The target is Msm_0894, a UPF0146 protein from Methanobrevibacter, and the binder is a nanobody, numbered sequentially rather than by an antibody scheme. Every structure and binding effect here is computed and would need testing at the bench.

Target: MWDDFAEFILTQATENPTRIVEIAVGKFDGVYQYLKRNENIEIIKTDILPNDDEVIKDDITNPNLELYENADIIYSIRPPSELQPHIERLSRKVDGTFIIKPLCNEDLNISSHKVKLKNYKKASFYIL

Starting nanobody: EVQLVESGGGLVQAGGSLRLFCAASGFTSSPLFMAWLRQAPGKRREWVALIYDDGTIDYADSVKDRFTISRDNAKNTVSLQMNSLKPEDTAIYFCARLDRDGYLLWGQGTQVTVSS

The predicted pose of the binder on its target:
Amino acid sequence: MWDDFAEFILTQATENPTRIVEIAVGKFDGVYQYLKRNENIEIIKTDILPNDDEVIKDDITNPNLELYENADIIYSIRPPSELQPHIERLSRKVDGTFIIKPLCNEDLNISSHKVKLKNYKKASFYIL
Amino acid sequence: EVQLVESGGGLVQAGGSLRLFCAASGFTSSPLFMAWLRQAPGKRREWVALIYDDGTIDYADSVKDRFTISRDNAKNTVSLQMNSLKPEDTAIYFCARLDRDGYLLWGQGTQVTVSS
């Protein structure tokens, strides 16, 4: 499942370098590590409460747009429900492709008409 | 040493056809997917067609029904048949390969120019 999600992101990684941001990071970093293997990928992680030195502090309810405006892909894994509308709002301000992988069996807390459910192998997620 | 080498690009009149080839060498495992992507002047690089390890194929809407991706696993090649070419298909075309360890590689590209 997680390798499949990372594979899908790599199908979207068309630029050299491809710039990626992971928002609202948790303890699991398997997707980040999978993507980071590629020298053509520049990836950063942001969170309001960073839990290690690699995570850049940023509040997506009032984001520093400079972190995202040059990103090709922005993704979030299991973002808290209350942050999901703010991720969607950010998606309207920058040109990158936004991808949300929610908790299993959870509906997104986002106005749904713009959001597309995507299934890729064993992974299911939303593209904004 | 691993390589992807594209060939078959050139100048063609609108409505014409071209066939691109991509030869993969030096790889020790089968790919998770192989693909063609393109970069038109002044534009970002975009996927054109992908062929996955299970044989599933995806096309960009702009080329659907005109382009055909195919793979020959015995020769370790992928090709792109391009029919009904339009001036907006003018681009550098790149072959790409994702290996089983998650490494994405693409070649140096081949120029396709479609004149009106």

The binder's Leu32, Phe33, Leu50 and Leu98 lie against a target helix bearing Glu7, Leu10 and Thr11. Its framework residues Arg44, Arg45 and Trp106 hold the following target loop, around Thr14 and Glu15. CDR3 makes backbone hydrogen bonds to the target's Arg37 and Asn38, while CDR2 reaches the target's Tyr120 and Lys121. Each mutant is built on, and compared with, the working design, the best so far.

Phe33 in CDR1 rests on the target's Thr11, and Leu98 in CDR3 on its Glu7 and Leu10. Are Phe33 to Met and Leu98 to Val together positive, negative or null for predicted affinity? Strongly negative, most likely. The mutant has no reliable placement. Both edits shrink side chains facing the helix, and either could loosen the fit.

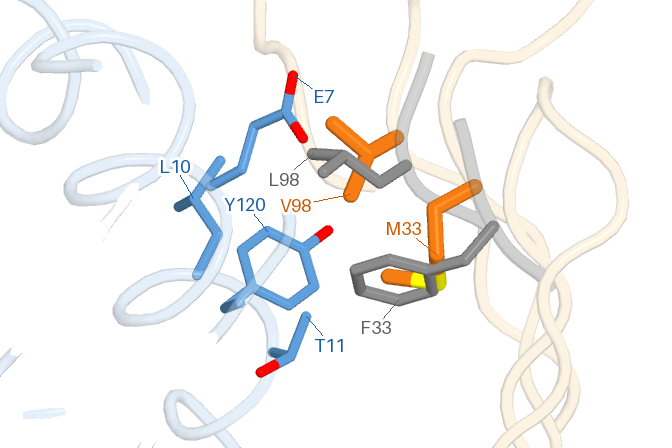
Phe33 to Met and Leu98 to Val near Glu7, Leu10 and Thr11, with old side chains gray, new ones orange and target residues blue. The close-ups each come from a single predicted structure, whose polar contacts are dashed; the text counts only contacts that most of the models share.

Asp53 forms a salt bridge with the target's Lys121, and Tyr103 leans on its Arg37. After Asp53 to Asn and Tyr103 to Phe, is the binder expected to attach better? No, far less well. Its pose is uncertain. Losing the charge may matter, but that cannot be separated from losing the hydroxyl.

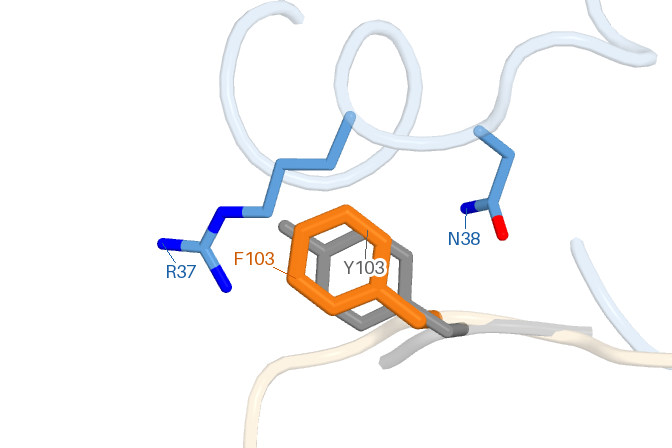
Tyr103 to Phe beside the target's Arg37 and Asn38.

Leu104 hydrogen-bonds through its backbone to the target's Asn38. Does Leu104 to Gln make a worse binder? Yes, it is predicted to bind worse, with no dependable pose. Glutamine has the same backbone, so the side chain apparently matters too.

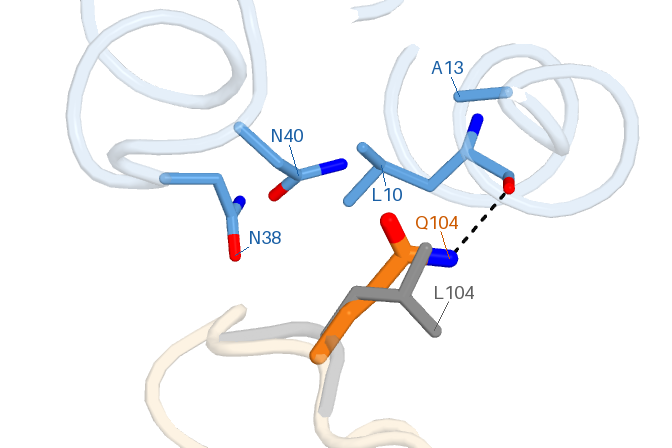
Leu104 to Gln near the target's Leu10, Ala13, Asn38 and Asn40.

Asp101 makes a backbone hydrogen bond to the target's Arg37, which Tyr103 also touches. Are Asp101 to Glu and Tyr103 to Thr predicted to strengthen or weaken binding? To weaken it. The placement is unresolved, and either the longer acid or the small polar threonine could be responsible.

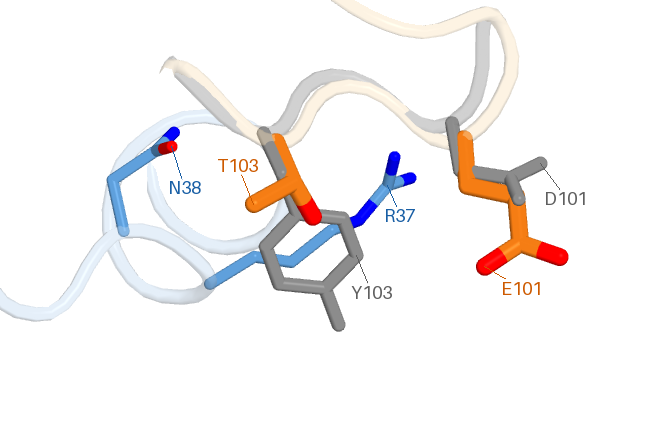
Asp101 to Glu and Tyr103 to Thr by the target's Arg37 and Asn38.

Gly102 bonds through its backbone to the target's Asn38, next to Tyr103 on Arg37. How would you rate Gly102 to Ala with Tyr103 to Trp for predicted affinity? Strongly negative. No trustworthy pose emerges. The larger ring might crowd the loop, though the alanine's part is unknown.

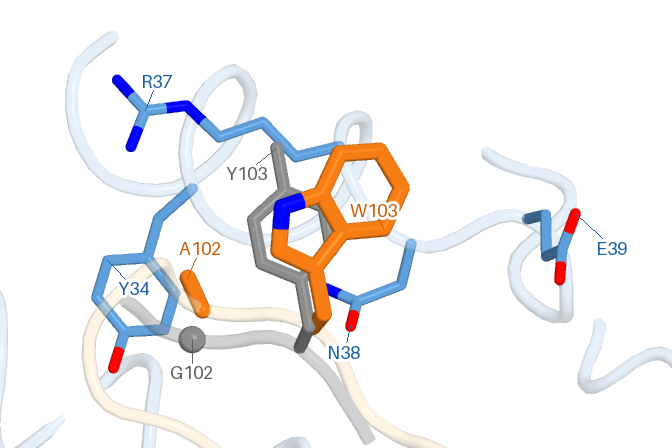
Gly102 to Ala and Tyr103 to Trp near the target's Tyr34, Arg37 and Asn38.

Leu98 covers the target's Glu7 and Leu10, and Gly102 bonds to its Asn38. With Leu98 to Asn and Gly102 to Asn, should the binder attach better? No, it is predicted to attach far less well, and its position is unclear. Polar amides may be poor partners for the greasy surface around Leu10.

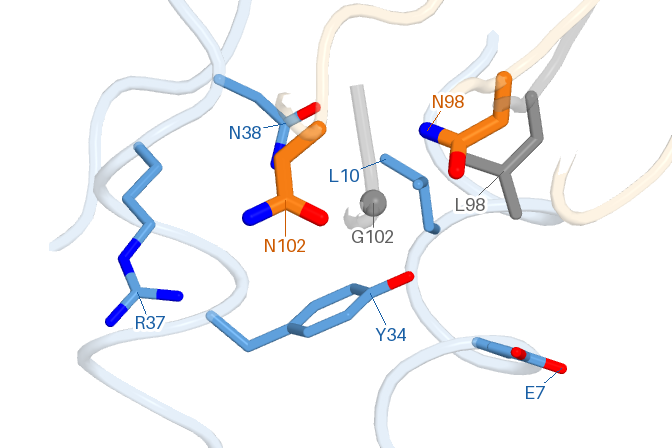
Leu98 to Asn and Gly102 to Asn near the target's Glu7, Leu10, Tyr34 and Asn38.

Ile57 in CDR2 has no lasting target contact, while Asp101 and Tyr103 both meet the target's Arg37. Do Ile57 to Thr, Asp101 to Asn and Tyr103 to Ile make a worse binder? No, it is predicted to bind better, and it becomes the working design. Asn101 keeps the backbone bond, Ile103 lies against Arg37, and Thr57 still makes no steady contact. These unchanged contacts do not explain the gain, and no single edit can take the credit.

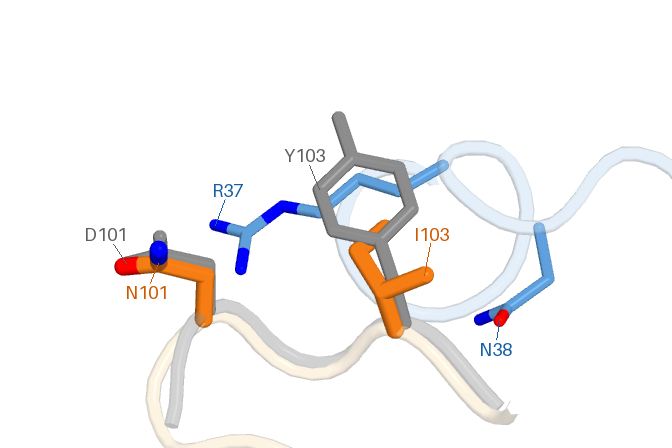
Asp101 to Asn and Tyr103 to Ile beside the target's Arg37 and Asn38.

Leu32 in CDR1 sits against the target's Glu7. Is Leu32 to Thr predicted to strengthen or weaken binding? Neither; it stays about the same, and leucine is kept. Thr32 only grazes the target's Glu7 and Lys121. The binder's Tyr52 gains a hydrogen bond to Tyr120 while its Leu98 loses touch with Leu10, changes that may cancel.

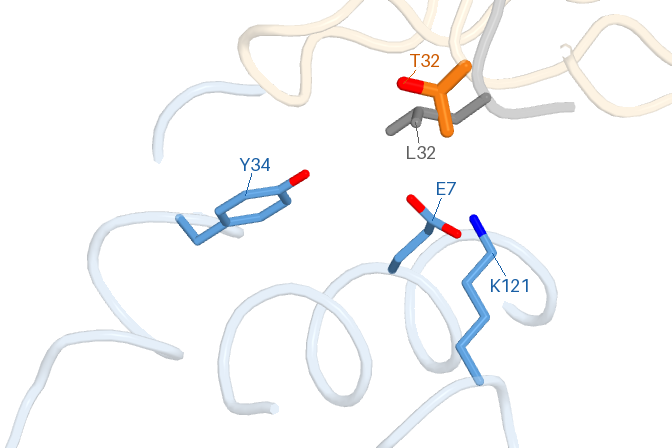
Leu32 to Thr near the target's Glu7, Tyr34 and Lys121.

Thr56 has no steady contact, and Gly102 offers only its backbone to the target's Asn38. Are Thr56 to Ser and Gly102 to Met positive, negative or null for predicted affinity? Positive, most likely, and both carry forward. Met102 keeps the backbone bond and nestles against the target's Asp3, Glu7, Leu10 and Tyr34. The binder's Phe33 also reaches Glu7, although Ile103 leaves Arg37. A long, flexible, nonpolar chain filling space between the helices is the plausible cause, since Ser56 makes no lasting contact, but neither edit is tested alone.

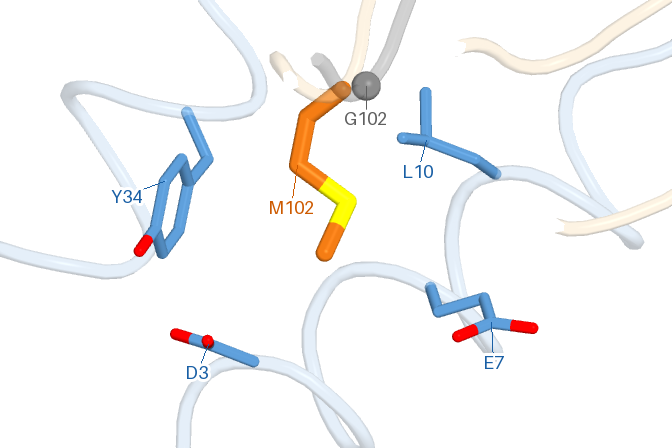
Gly102 to Met among the target's Asp3, Glu7, Leu10 and Tyr34.

Leu104 still makes its backbone bond to the target's Asn38. After Leu104 to Gly, is the binder expected to attach better? No, far less well, and it cannot be placed with confidence. Removing the side chain may leave a gap and loosen the backbone that makes the bond.

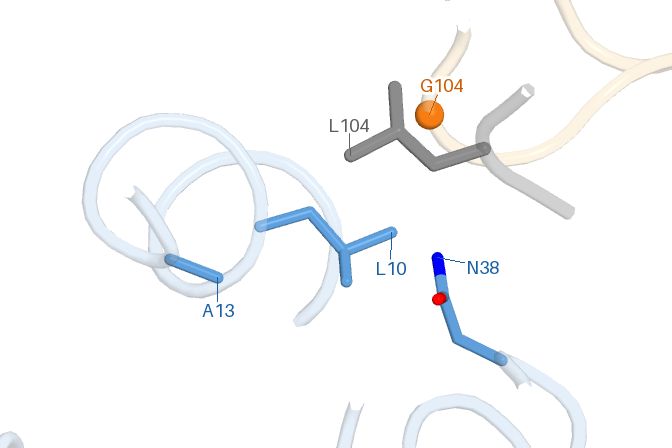
Leu104 to Gly near the target's Leu10, Ala13 and Asn38.

Asp99 in CDR3 has no consistent target contact. Does Asp99 to Glu make a worse binder? No, it is predicted to bind about the same, so aspartate stays. Glu99 finds no partner either, and probably just presents the same charge to solvent. The binder's Met102 loses contact with Glu7, and its Trp106 with Asn40, at no evident cost.

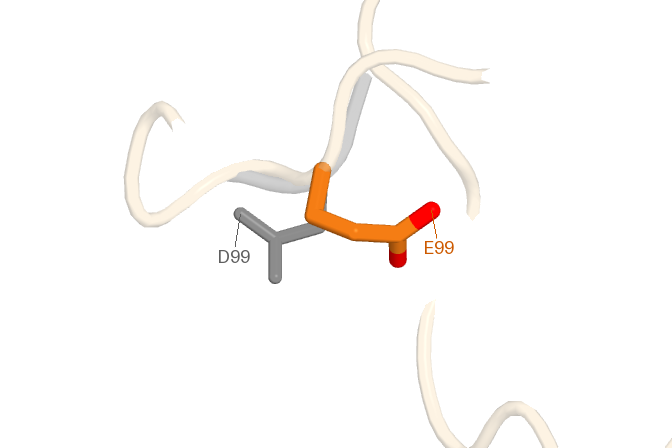
Asp99 to Glu, with no target residue close enough to be drawn.

Leu32 touches the target's Glu7, Met102 lies between its helices, and both Met102 and Leu104 bond to its Asn38. Are Leu32 to Phe, Met102 to Ile and Leu104 to Asn predicted to strengthen or weaken binding? To weaken it greatly, leaving no credible pose. Branched isoleucine may not fit where methionine does, but the other edits are suspects too.

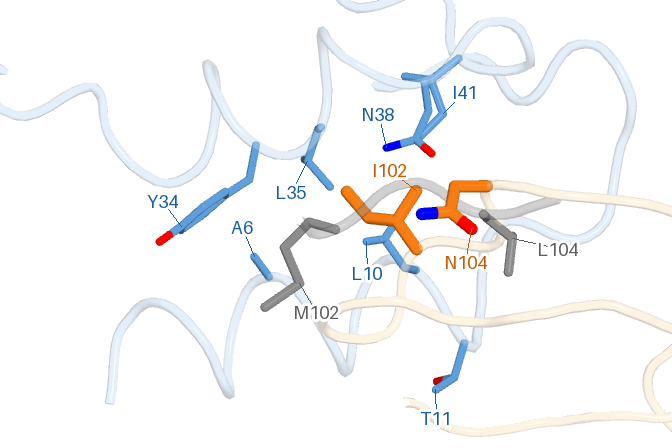
Met102 to Ile and Leu104 to Asn, laid onto the earlier design's pose, near the target's Leu10, Tyr34 and Asn38.

Return to Leu104 and its backbone bond to the target's Asn38. How would you rate Leu104 to Arg for predicted affinity? Negative, most likely. Yet Arg104 keeps that bond, touches the target's Ala13, and hydrogen-bonds to Asn40 and the backbone of Leu10 and Ala13. The binder's Asp53 regains a lapsed salt bridge to Lys121, while its Trp106 leaves Asn40. Perhaps the new bonds do not repay the cost of taking a charged group out of water.

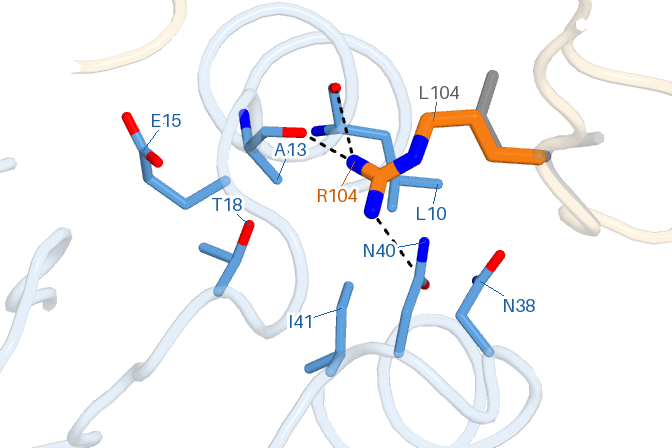
Leu104 to Arg near the target's Leu10, Ala13, Asn38 and Asn40.

Phe33 and Leu98 cover the target's Glu7, Leu10 and Thr11, and Leu104 bonds to its Asn38. With Phe33 to Tyr, Leu98 to Tyr and Leu104 to Ile, should the binder attach better? No, it is predicted to attach far less well, without a settled pose. Extra bulk against the helix is a possible cause, though no edit is isolated here.

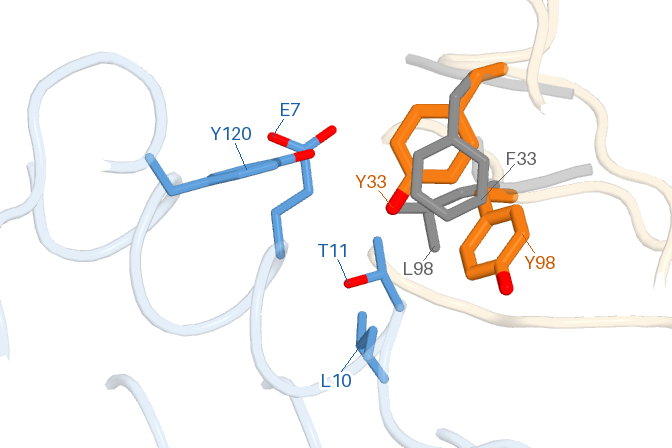
Phe33 to Tyr and Leu98 to Tyr near the target's Glu7, Leu10 and Thr11.

Tyr52 in CDR2 rests against the target's Tyr120. Does Tyr52 to Leu make a worse binder? No, it is predicted to bind better, and leucine joins the working design. Leu52 touches both Tyr120 and Lys121. The binder's Asp53 and Asp58 form salt bridges with the target's Lys121 and Lys118, respectively, and Ile103 returns to Arg37. The smaller side chain probably lets CDR2 settle closer, bringing its acids within reach of the lysines.

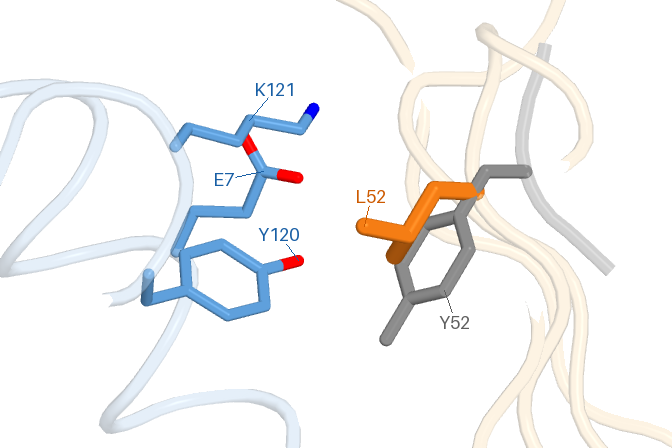
Tyr52 to Leu near the target's Glu7, Tyr120 and Lys121.

Leu98 remains against the target's Glu7 and Leu10. Is Leu98 to Trp predicted to strengthen or weaken binding? To weaken it greatly. The pose becomes unreliable, suggesting too little room for so large a ring.

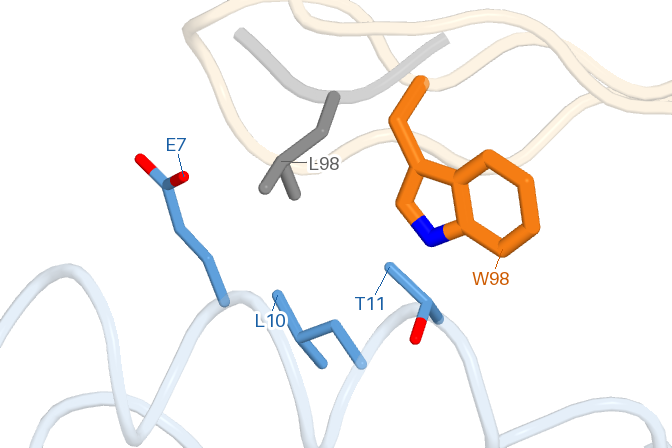
Leu98 to Trp by the target's Glu7, Leu10 and Thr11.

Leu50 touches the target's Thr11, Leu98 its Glu7 and Leu10, and Leu104 bonds to its Asn38. Are Leu50 to Phe, Leu98 to Val and Leu104 to Met positive, negative or null for predicted affinity? Negative, most likely. Phe50 keeps Thr11 and adds Tyr120, and Met104 keeps its bond and adds Leu10, but Val98 only brushes Leu10. Valine may be too short, although the blame cannot be assigned to it alone.

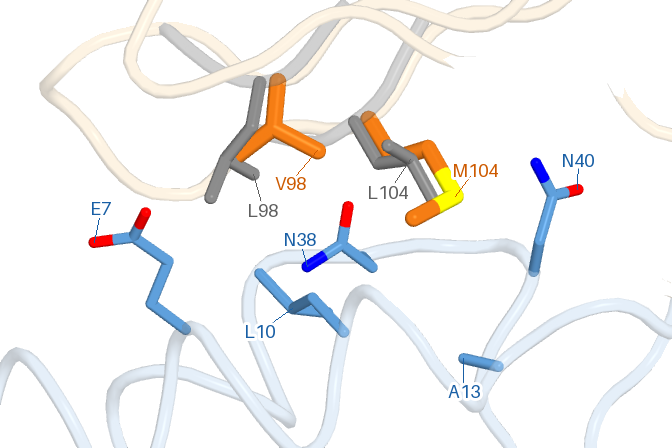
Leu98 to Val and Leu104 to Met near the target's Glu7, Leu10, Ala13 and Asn38.

Consider Leu98 again, on the target's Glu7 and Leu10. After Leu98 to Tyr alone, is the binder expected to attach better? No, far less well, with no convincing placement. As with tryptophan, the ring seems too bulky, and this edit could account for the earlier mutant that contained it.

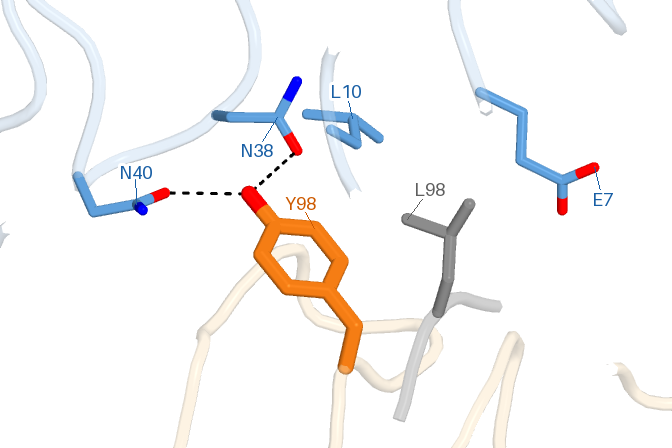
Leu98 to Tyr near the target's Glu7, Leu10, Asn38 and Asn40.

The best design therefore carries Tyr52 to Leu, Thr56 to Ser, Ile57 to Thr, Asp101 to Asn, Gly102 to Met and Tyr103 to Ile. It is predicted to bind far better than the start, with a confidently modelled interface.

Final nanobody: EVQLVESGGGLVQAGGSLRLFCAASGFTSSPLFMAWLRQAPGKRREWVALILDDGSTDYADSVKDRFTISRDNAKNTVSLQMNSLKPEDTAIYFCARLDRNMILLWGQGTQVTVSS

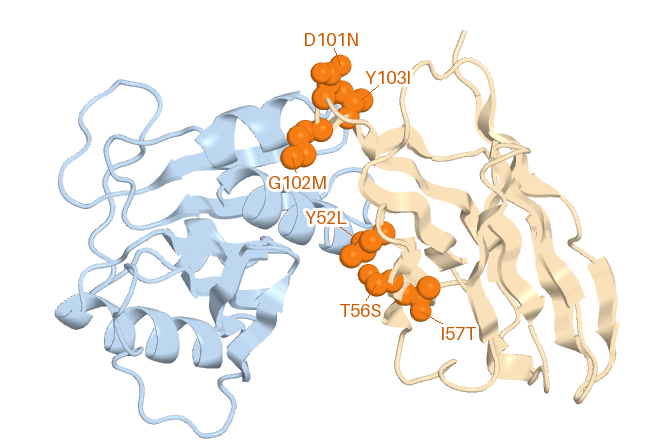
The final complex, with the target pale blue, the binder pale orange and side chains that differ from the start as orange spheres.

So what does this target want? The predictions favor well-fitted nonpolar side chains on its Glu7, Leu10 and Thr11 helix: leucine at binder position 98, flexible methionine at 102, and the original Phe33 and Leu50, which are never varied alone. They favor leucine over tyrosine at 52, with Asp53 and Asp58 facing the target's lysines. The binder's Asn101, Met102 and Leu104 supply backbone bonds to the target's Arg37 and Asn38, with Ile103 alongside. Its Arg44, Arg45 and Trp106 hold the Glu15 loop, though no edit tests them.

The predictions argue against large rings at 98, and less firmly against shorter residues there. They also disfavor glycine, glutamine or arginine at 104, even when arginine adds hydrogen bonds. Threonine at 32 and glutamate at 99 are tolerated but bring no predicted gain.